# Mutations of a minibinder against an ArpU family transcriptional regulator

Target, from Lactobacillus mulieris: MLNKVQTVANTKYFIKKILPSIAWRSGVGTLDQLALPKLNLLRFKDYERIDKCQRIIIAVNCTLNGLTNKPKKPYKTILVNTCLNGLSETESAQKVGYSSSRHRELKKEALIEFATLFKANQEKEGIKPVIDLTCIQIKEKD

Starting binder, 66 residues: SSEEDEELIEEALEIFFFHPEEYSRSEFQELYNYFLSNFDFSSESGPALRIFLSLLKAVLKEREED

Predicted starting complex, target first:
Amino acid sequence: MLNKVQTVANTKYFIKKILPSIAWRSGVGTLDQLALPKLNLLRFKDYERIDKCQRIIIAVNCTLNGLTNKPKKPYKTILVNTCLNGLSETESAQKVGYSSSRHRELKKEALIEFATLFKANQEKEGIKPVIDLTCIQIKEKD
Amino acid sequence: SSEEDEELIEEALEIFFFHPEEYSRSEFQELYNYFLSNFDFSSESGPALRIFLSLLKAVLKEREED
Repeated sequence: MLNKVQTVANTKYFIKKILPSIAWRSGVGTLDQLALPKLNLLRFKDYERIDKCQRIIIAVNCTLNGLTNKPKKPYKTILVNTCLNGLSETESAQKVGYSSSRHRELKKEALIEFATLFKANQEKEGIKPVIDLTCIQIKEKD
Repeated sequence: SSEEDEELIEEALEIFFFHPEEYSRSEFQELYNYFLSNFDFSSESGPALRIFLSLLKAVLKEREED
């Protein structure tokens, strides 16, 4: 069973703290490019370390473009607004037409869907190890 | 802090993505056990720890392919 609270927290941390470092190493100029329908990325396949980071960026782009994005579930728009374009939660809620409370719940749903799609998209790109943002354990053993 | 997070992220990238072959499976297993035993998962670093433990587990599984 998916631990939704921890999955949301993992995904927020990844997008906020880890993704910028990977994007910079990949040669992406700004994070807002990551949600474009066609990622404009000059590939450096002969440079293994750069190529690994670029594959992660491609998986992120595929994930963002694969998110549900309908009026009742505007997941891509919410994540692009708040995580890539720097809009406040209030600004994003206004743009998508929801209360702050409903926007907060939709964002949690969006982050969970991101984590699930991102795992699959990394596997498609042959990324090893996979950055698994999902959490299915309720309790860690020590 | 932001500085501690950046150092952790850079170290994880070096270990898992840039130089994974410089470490044995047993060294990754020791690192996994160390992280599991020595860090507070309820702290503000909890998400980072969970992500890095997930990466460690994935490397351990991949090297066994079993």

The target site comprises a helical stretch from Gln6 to Arg25, another from Arg49 to Ile56, and a loop from Lys128 to Cys135. The binder meets it mainly through helices 1 and 3. All structures and binding changes described here are computed, not measured in the laboratory. Mutations are always in the binder, and each mutant is compared with the parent sequence, the best design up to that point.

## Phe16 to Asp, Phe18 to Tyr, Leu55 to Phe, Glu62 to Asp

Phe16 and Leu55 rest on target Pro129, Phe18 lies against target Arg25, Arg49 and Cys53, and Glu62 grazes the target loop. Predicted target binding is greatly diminished, and the parent stays. No reliable complex emerges. Placing charged Asp16 against nonpolar proline is one possible cause.

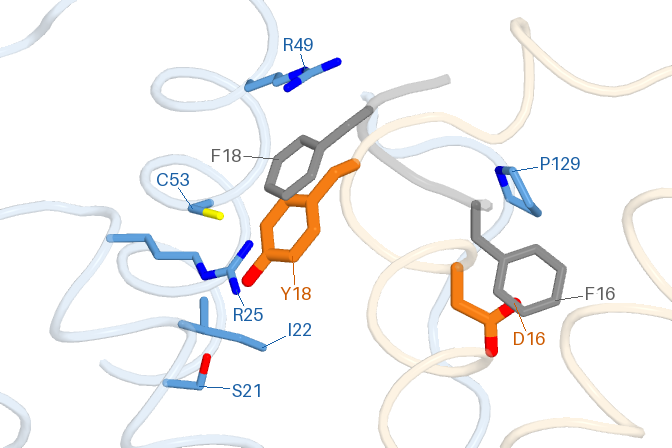
Phe18 to Tyr and Phe16 to Asp near target Arg25, Arg49 and Pro129, with old side chains gray, new ones orange and target residues blue. In every panel, a dashed line is a polar contact in that particular model; a bond that most other predictions lack is treated as absent in the text.

## Glu44 to Asp, Pro47 to Ala, Ala48 to Val, Ser54 to Asn

Pro47 and Ala48 contact target Tyr13, Ser54 brushes target Asp132, and loop residue Glu44 has no steady partner. Predicted affinity rises, making this mutant the parent. Ala47 and Val48 stay on the tyrosine, while Asn54 hydrogen-bonds to the backbone of target Asp132 and Thr134. Its amide may secure that loop, though all four mutations share the credit.

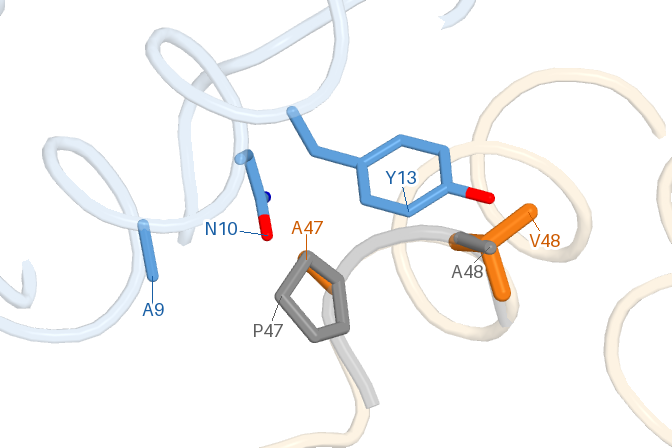
Pro47 to Ala and Ala48 to Val beside target Ala9, Asn10 and Tyr13.

## Glu62 to Asp

Glu62, in helix 3, lies against target Lys128. Relative to the parent sequence, the mutation is predicted to favor complex formation, and it is kept. Asp62 touches the same lysine and retains the complementary charge, so the contacts do not explain the advantage of the shorter acid.

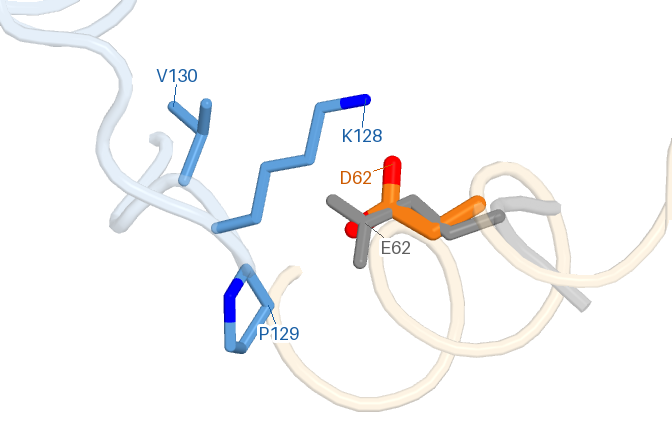
Glu62 to Asp beside target Lys128, Pro129 and Val130.

## Leu13 to Phe, His19 to Asn, Leu55 to Phe

Leu13 grazes target Ile18, His19 hydrogen-bonds to target Arg49, and Leu55 sits on target Pro129. According to the prediction, the mutant holds the target about equally well, so the parent stays. Phe13 reaches target Ile18 and Ile131, but Asn19 loses the hydrogen bond and binder Phe17 loses some packing. These changes may cancel.

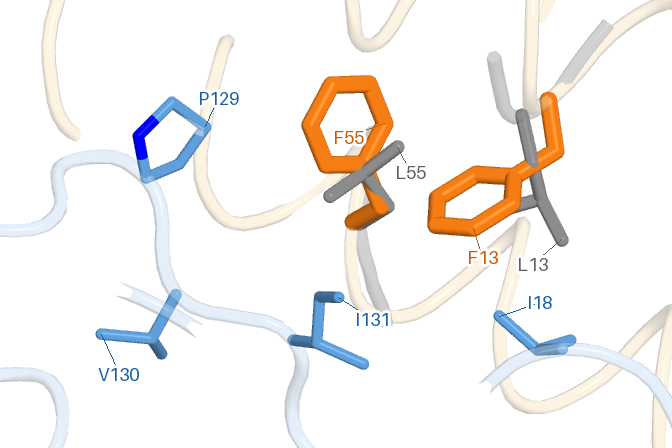
Leu55 to Phe and Leu13 to Phe near target Ile18, Pro129 and Ile131.

## Leu13 to Trp, Ile51 to Ser

Leu13 has little contact, whereas Ile51 nestles among target Asn10, Tyr13, Ile18 and Leu133. The mutant's modelled hold is far weaker, and it is discarded. No convincing arrangement is found. Serine probably leaves a largely hydrophobic pocket unfilled, and tryptophan may be too bulky.

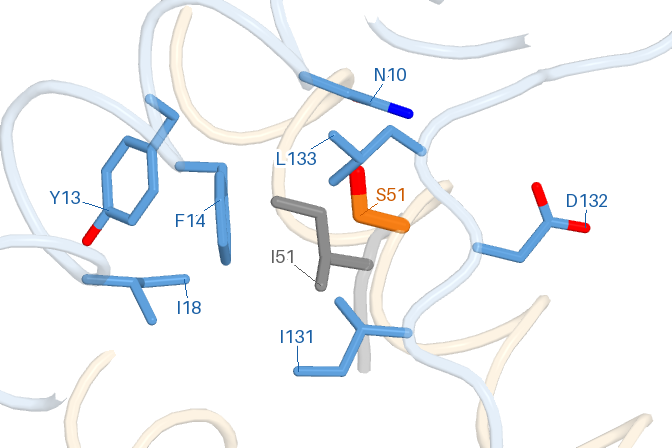
Ile51 to Ser, laid onto the parent's pose, among target Asn10, Tyr13, Ile18 and Leu133.

## Glu6 to Lys, Asp62 to Glu

Glu6, in helix 1, skims target Tyr13, and Asp62 contacts target Lys128. Computed binding is severely diminished, leaving the parent in place. The mutant has no dependable pose. Because the previous parent docked with Glu62, this points to Lys6, whose positive charge may suit a lysine- and arginine-rich site poorly.

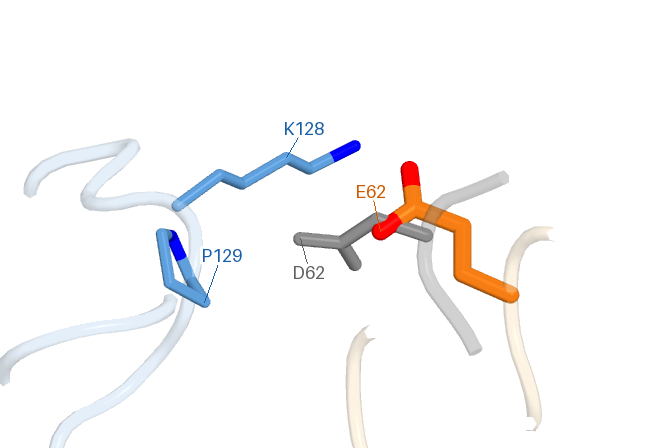
Asp62 to Glu beside target Lys128 and Pro129.

## His19 to Gln, Asp44 to Ile

Both positions are in loops: His19 hydrogen-bonds to target Arg49, and Asp44 lightly touches target Val5 and Ala9. Predicted affinity falls sharply, and neither mutation is kept. With no trustworthy complex, the cause is uncertain, although branched isoleucine may distort a loop that accommodates aspartate.

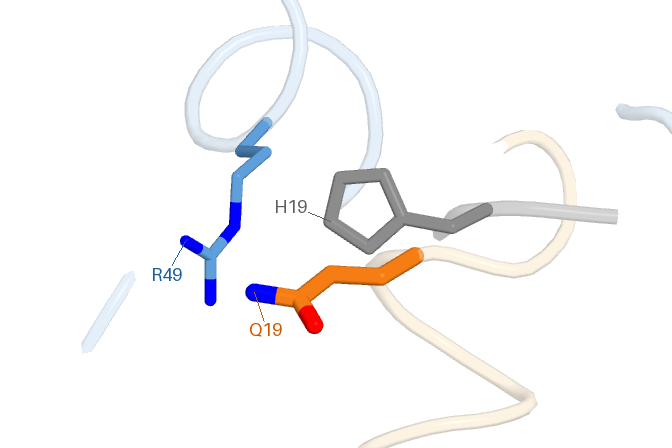
His19 to Gln beside target Arg49.

## Glu6 to Ile, Phe41 to Ile

Glu6 grazes target Tyr13, and loop residue Phe41 grazes target Gln6. The pair is predicted to disfavor complex formation and is dropped. Both isoleucines remain marginal, while binder Glu10 and Glu14 lose packing against target Tyr13 and Arg25, respectively. Helix 1 may be seated less well.

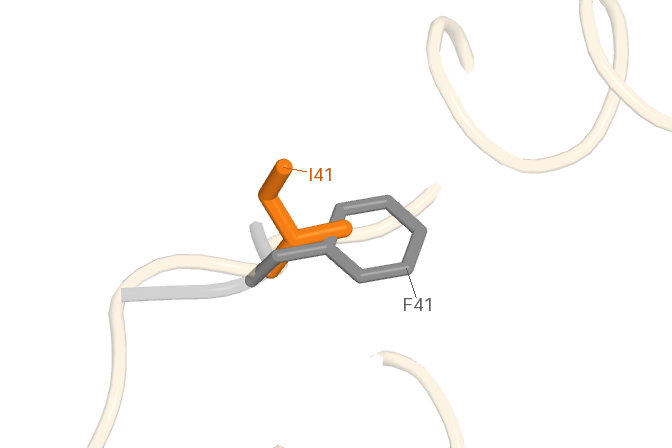
Phe41 to Ile, with no target residue close enough to be drawn.

## Leu13 to Phe, Val59 to Ile

Leu13 only brushes target Ile18, and Val59 rests on target Pro129. The prediction makes this mutant better at holding the target, and it becomes the parent. Phe13 meets target Ile131, and Ile59 stays on the proline. Larger nonpolar side chains plausibly fill this surface better, although the earlier mutant containing Phe13 showed no net gain.

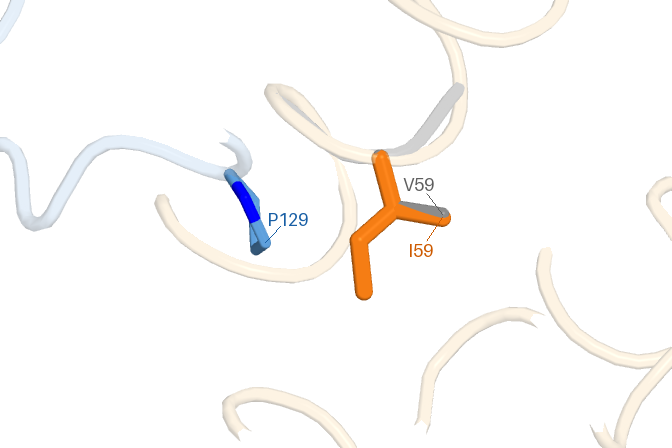
Val59 to Ile beside target Pro129.

## Glu10 to Leu, His19 to Asn, Arg50 to Ser

Glu10 hydrogen-bonds to target Tyr13, and His19 now scarcely reaches target Arg49. Arg50 contacts target Gln6 and Cys135 and hydrogen-bonds to target Asn10. The modelled hold is stronger, and all three mutations carry forward. Leu10 packs against target Ile18, Asn19 bonds to the arginine, and Ser50 keeps the bond to the asparagine. Binder Glu6 takes over the tyrosine hydrogen bond, so hydrophobic contact seems to be added at little polar cost.

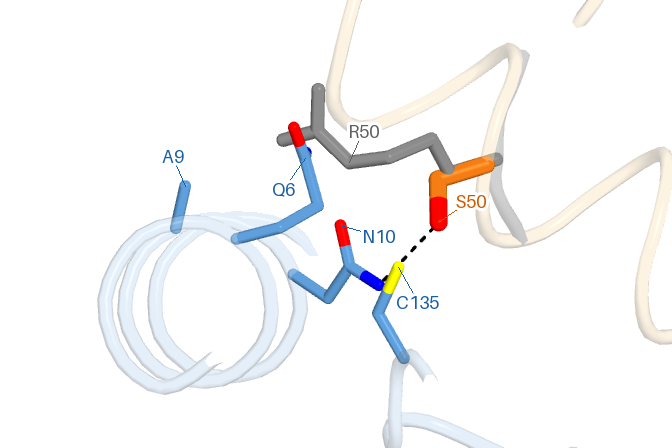
Arg50 to Ser near target Gln6, Asn10 and Cys135.

## Phe18 to Asp, Leu55 to Phe

Phe18 lies against target Arg25, Arg49 and Cys53, and Leu55 against target Pro129. Predicted binding is roughly preserved, and the parent stays. Asp18 trades the ring's packing for a salt bridge with target Arg25, while Phe55 extends to target Val130 and Ile131. Charge pairing may offset the lost surface.

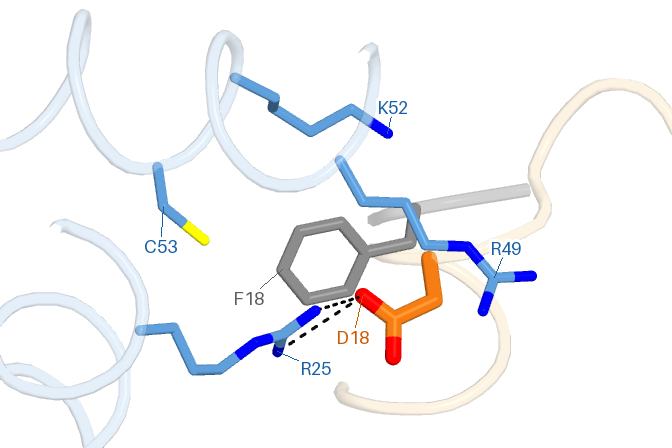
Phe18 to Asp near target Arg25, Arg49, Lys52 and Cys53.

## Phe18 to Asp, Asn33 to Asp, Asp66 to Gln

Phe18 has the same partners, while Asn33 in helix 2 and terminal Asp66 have no steady ones. Predicted affinity is essentially flat, so the parent is retained. Asp18 again pairs with target Arg25 and also touches target Arg49. With the other two positions still outside the interface, this suggests the arginines accept either a ring or an acid.

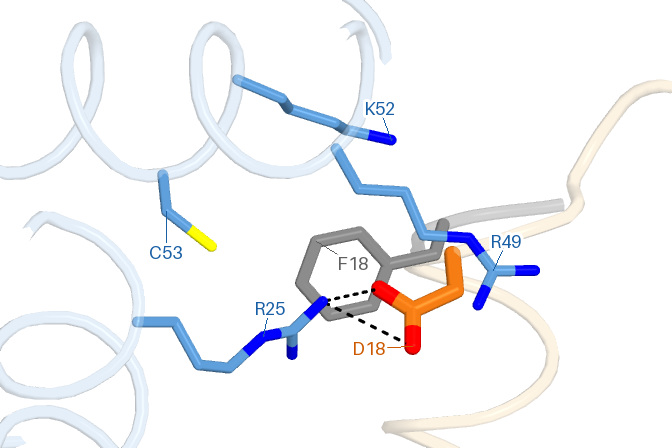
Phe18 to Asp with target Arg25, Arg49, Lys52 and Cys53.

## Ile9 to Leu, Asn54 to Thr, Leu56 to Ile, Asp62 to Glu

Asn54 bonds to the backbone of target Asp132 and Thr134, and Asp62 touches target Lys128. Ile9 and Leu56 make no lasting target contact. The mutations are predicted to strongly disfavor complex formation and are rejected. Thr54 keeps only the bond to target Asp132, perhaps for lack of reach. Glu62 also undoes an earlier gain, which probably adds to the loss.

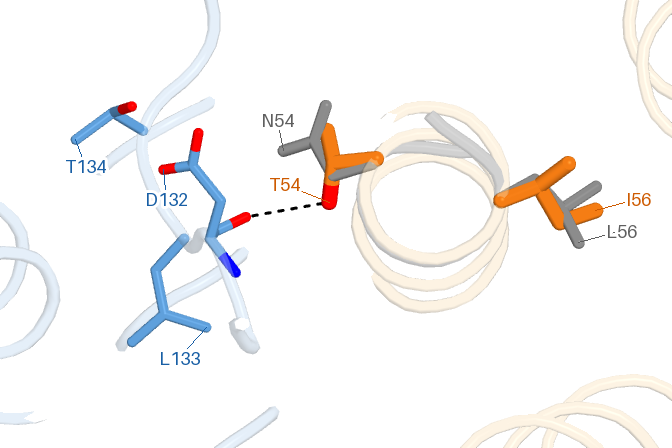
Asn54 to Thr and Leu56 to Ile near target Asp132, Leu133 and Thr134.

## Asn54 to Thr, Leu56 to Ile, Ala58 to Ser

Asn54 bonds to the target loop, Ala58 rests on target Pro129, and Leu56 is off the interface. By the prediction, this mutant is worse at holding the target, and the parent stays. Ser58 gains a bond to the backbone of target Val130, but Thr54 again misses target Thr134 and binder Asp62 leaves target Lys128. Asparagine appears the better fit, although Ile56 accompanies Thr54 both times.

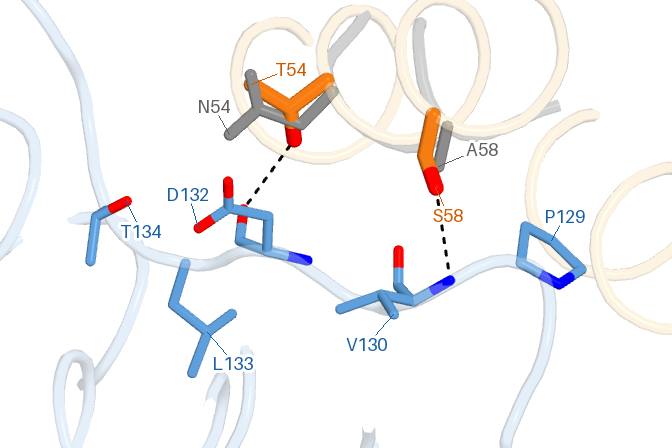
Asn54 to Thr and Ala58 to Ser near target Pro129, Val130, Asp132 and Thr134.

## Glu6 to Gly, Ala47 to Tyr, Ile51 to Val, Ala58 to Tyr

Glu6, Ala47 and Ile51 all contact target Tyr13, and Ala58 contacts target Pro129. The computed hold is much weaker, and the mutant is set aside. No credible complex forms. The new tyrosines may crowd close-fitting positions, while glycine cannot supply the side-chain hydrogen bond and valine may underfill the pocket.

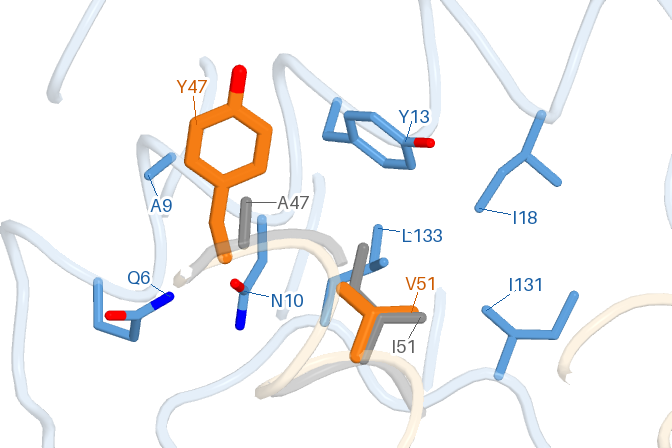
Ile51 to Val and Ala47 to Tyr near target Ala9, Tyr13, Ile18 and Leu133.

## Glu14 to Asn, Pro20 to Leu, Ala47 to Leu, Val48 to Ile

Glu14 brushes target Arg25, Pro20 meets target Pro129, and Ala47 and Val48 lie on target Tyr13. Predicted binding is greatly diminished, so the parent stands. Leu47 and Ile48 keep the tyrosine contact, but binder Ser50 loses target Gln6 and Asn10, and binder Leu10 loses target Ile18. The added bulk may displace the binder. Binder Glu21 also nears the like-charged target Glu48, and a new salt bridge from binder Asp62 to target Lys128 does not compensate.

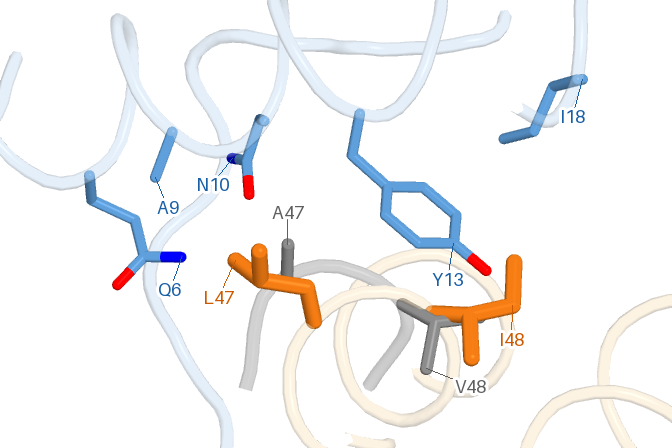
Ala47 to Leu and Val48 to Ile near target Ala9, Tyr13 and Ile18.

## Leu10 to Asn, Ala47 to Arg, Ala58 to Gly, Ile59 to Val

Leu10 contacts target Ile18, Ala47 contacts target Ala9 and Tyr13, and Ala58 and Ile59 meet target Pro129. Predicted affinity drops steeply, and nothing is carried forward. The mutant cannot be placed with confidence. Three mutations reduce nonpolar surface, and arginine may be another oversized replacement for Ala47.

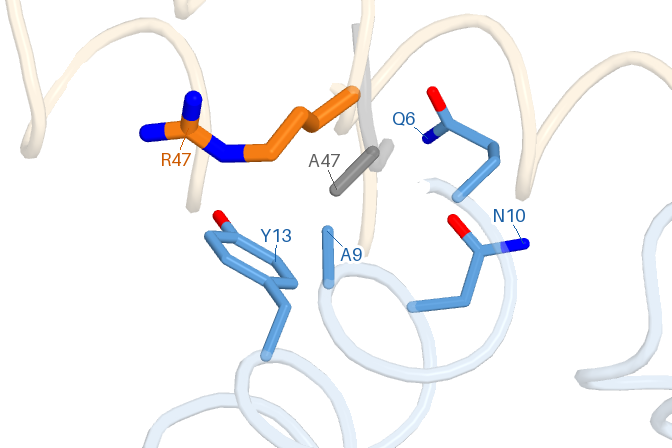
Ala47 to Arg near target Gln6, Ala9, Asn10 and Tyr13.

## Phe41 to Met, Arg63 to Ile

Phe41 skims target Gln6, and Arg63, in helix 3, has no steady partner. The pair is predicted to favor complex formation, and the mutant becomes the parent. Met41 remains peripheral and Ile63 stays off the interface, so the contacts offer no explanation.

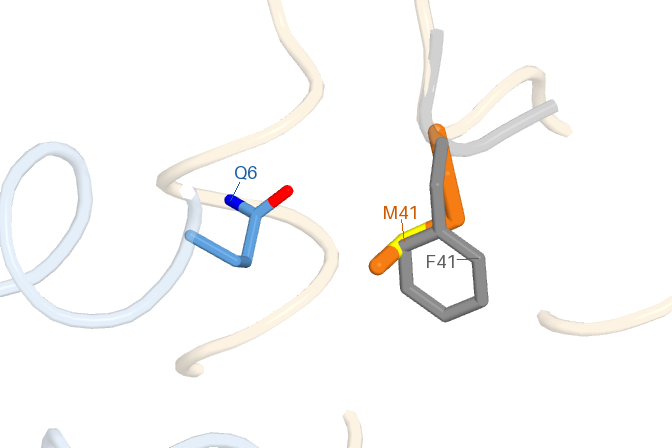
Phe41 to Met near target Gln6.

## Asn19 to Ser, Met41 to Thr, Ile59 to Leu, Asp62 to Met

Asn19 and Met41 lightly touch target Arg49 and Gln6, respectively. Ile59 rests on target Pro129, and Asp62 on target Lys128. The prediction makes the mutant far worse at holding the target, and the parent stays. Ser19 bonds to the arginine, and Leu59 and Met62 still contact the loop, but binder Pro20 leaves it. Removing the negative charge beside the lysine may contribute.

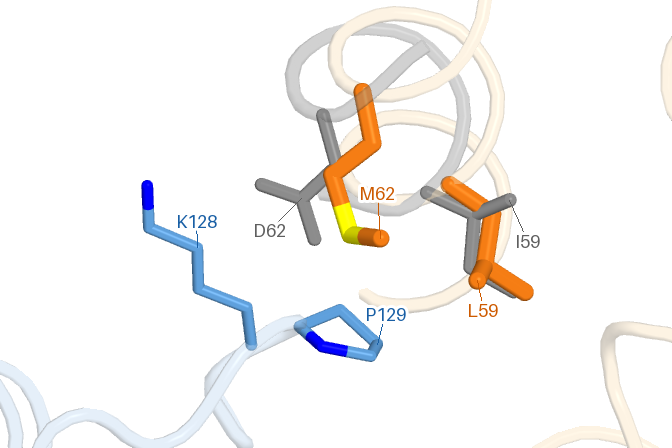
Asp62 to Met and Ile59 to Leu beside target Lys128 and Pro129.

## Final design and interface preferences

The best design is the Phe41 to Met, Arg63 to Ile mutant, which includes all mutations kept earlier. Its interface is modelled with confidence, and it is predicted to bind far better than the starting binder.

Final sequence: SSEEDEELILEAFEIFFFNPEEYSRSEFQELYNYFLSNFDMSSDSGAVLSIFLNLLKAILKDIEED

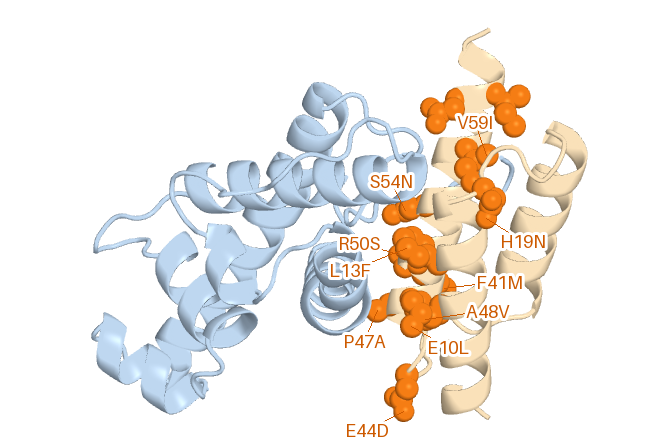
The final complex, with the target pale blue, the binder pale orange and side chains that differ from the start as orange spheres.

The predictions favor a hydrophobic center, with binder Leu10, Phe13, Phe17 and Ile51 covering target Ile18, Ile56, Ile131 and Leu133. Phe17 is never varied, and most other preferences are inferred from combined mutations. Nonpolar binder Pro20, Leu55 and Ile59 suit target Pro129, while compact Ala47 and Val48 suit target Tyr13.

Around this center, the predictions favor polar partners: binder Glu6 for target Tyr13, Ser50 for target Asn10, and Asn54 for the loop backbone. Beside target Lys128, binder position 62 prefers Asp to Glu. Binder position 18 accepts Phe or Asp against the target's arginines.

On the same computed evidence, a binder should avoid bulk at position 47, smaller side chains at 51, lysine at 6, and threonine at 54 combined with isoleucine at 56.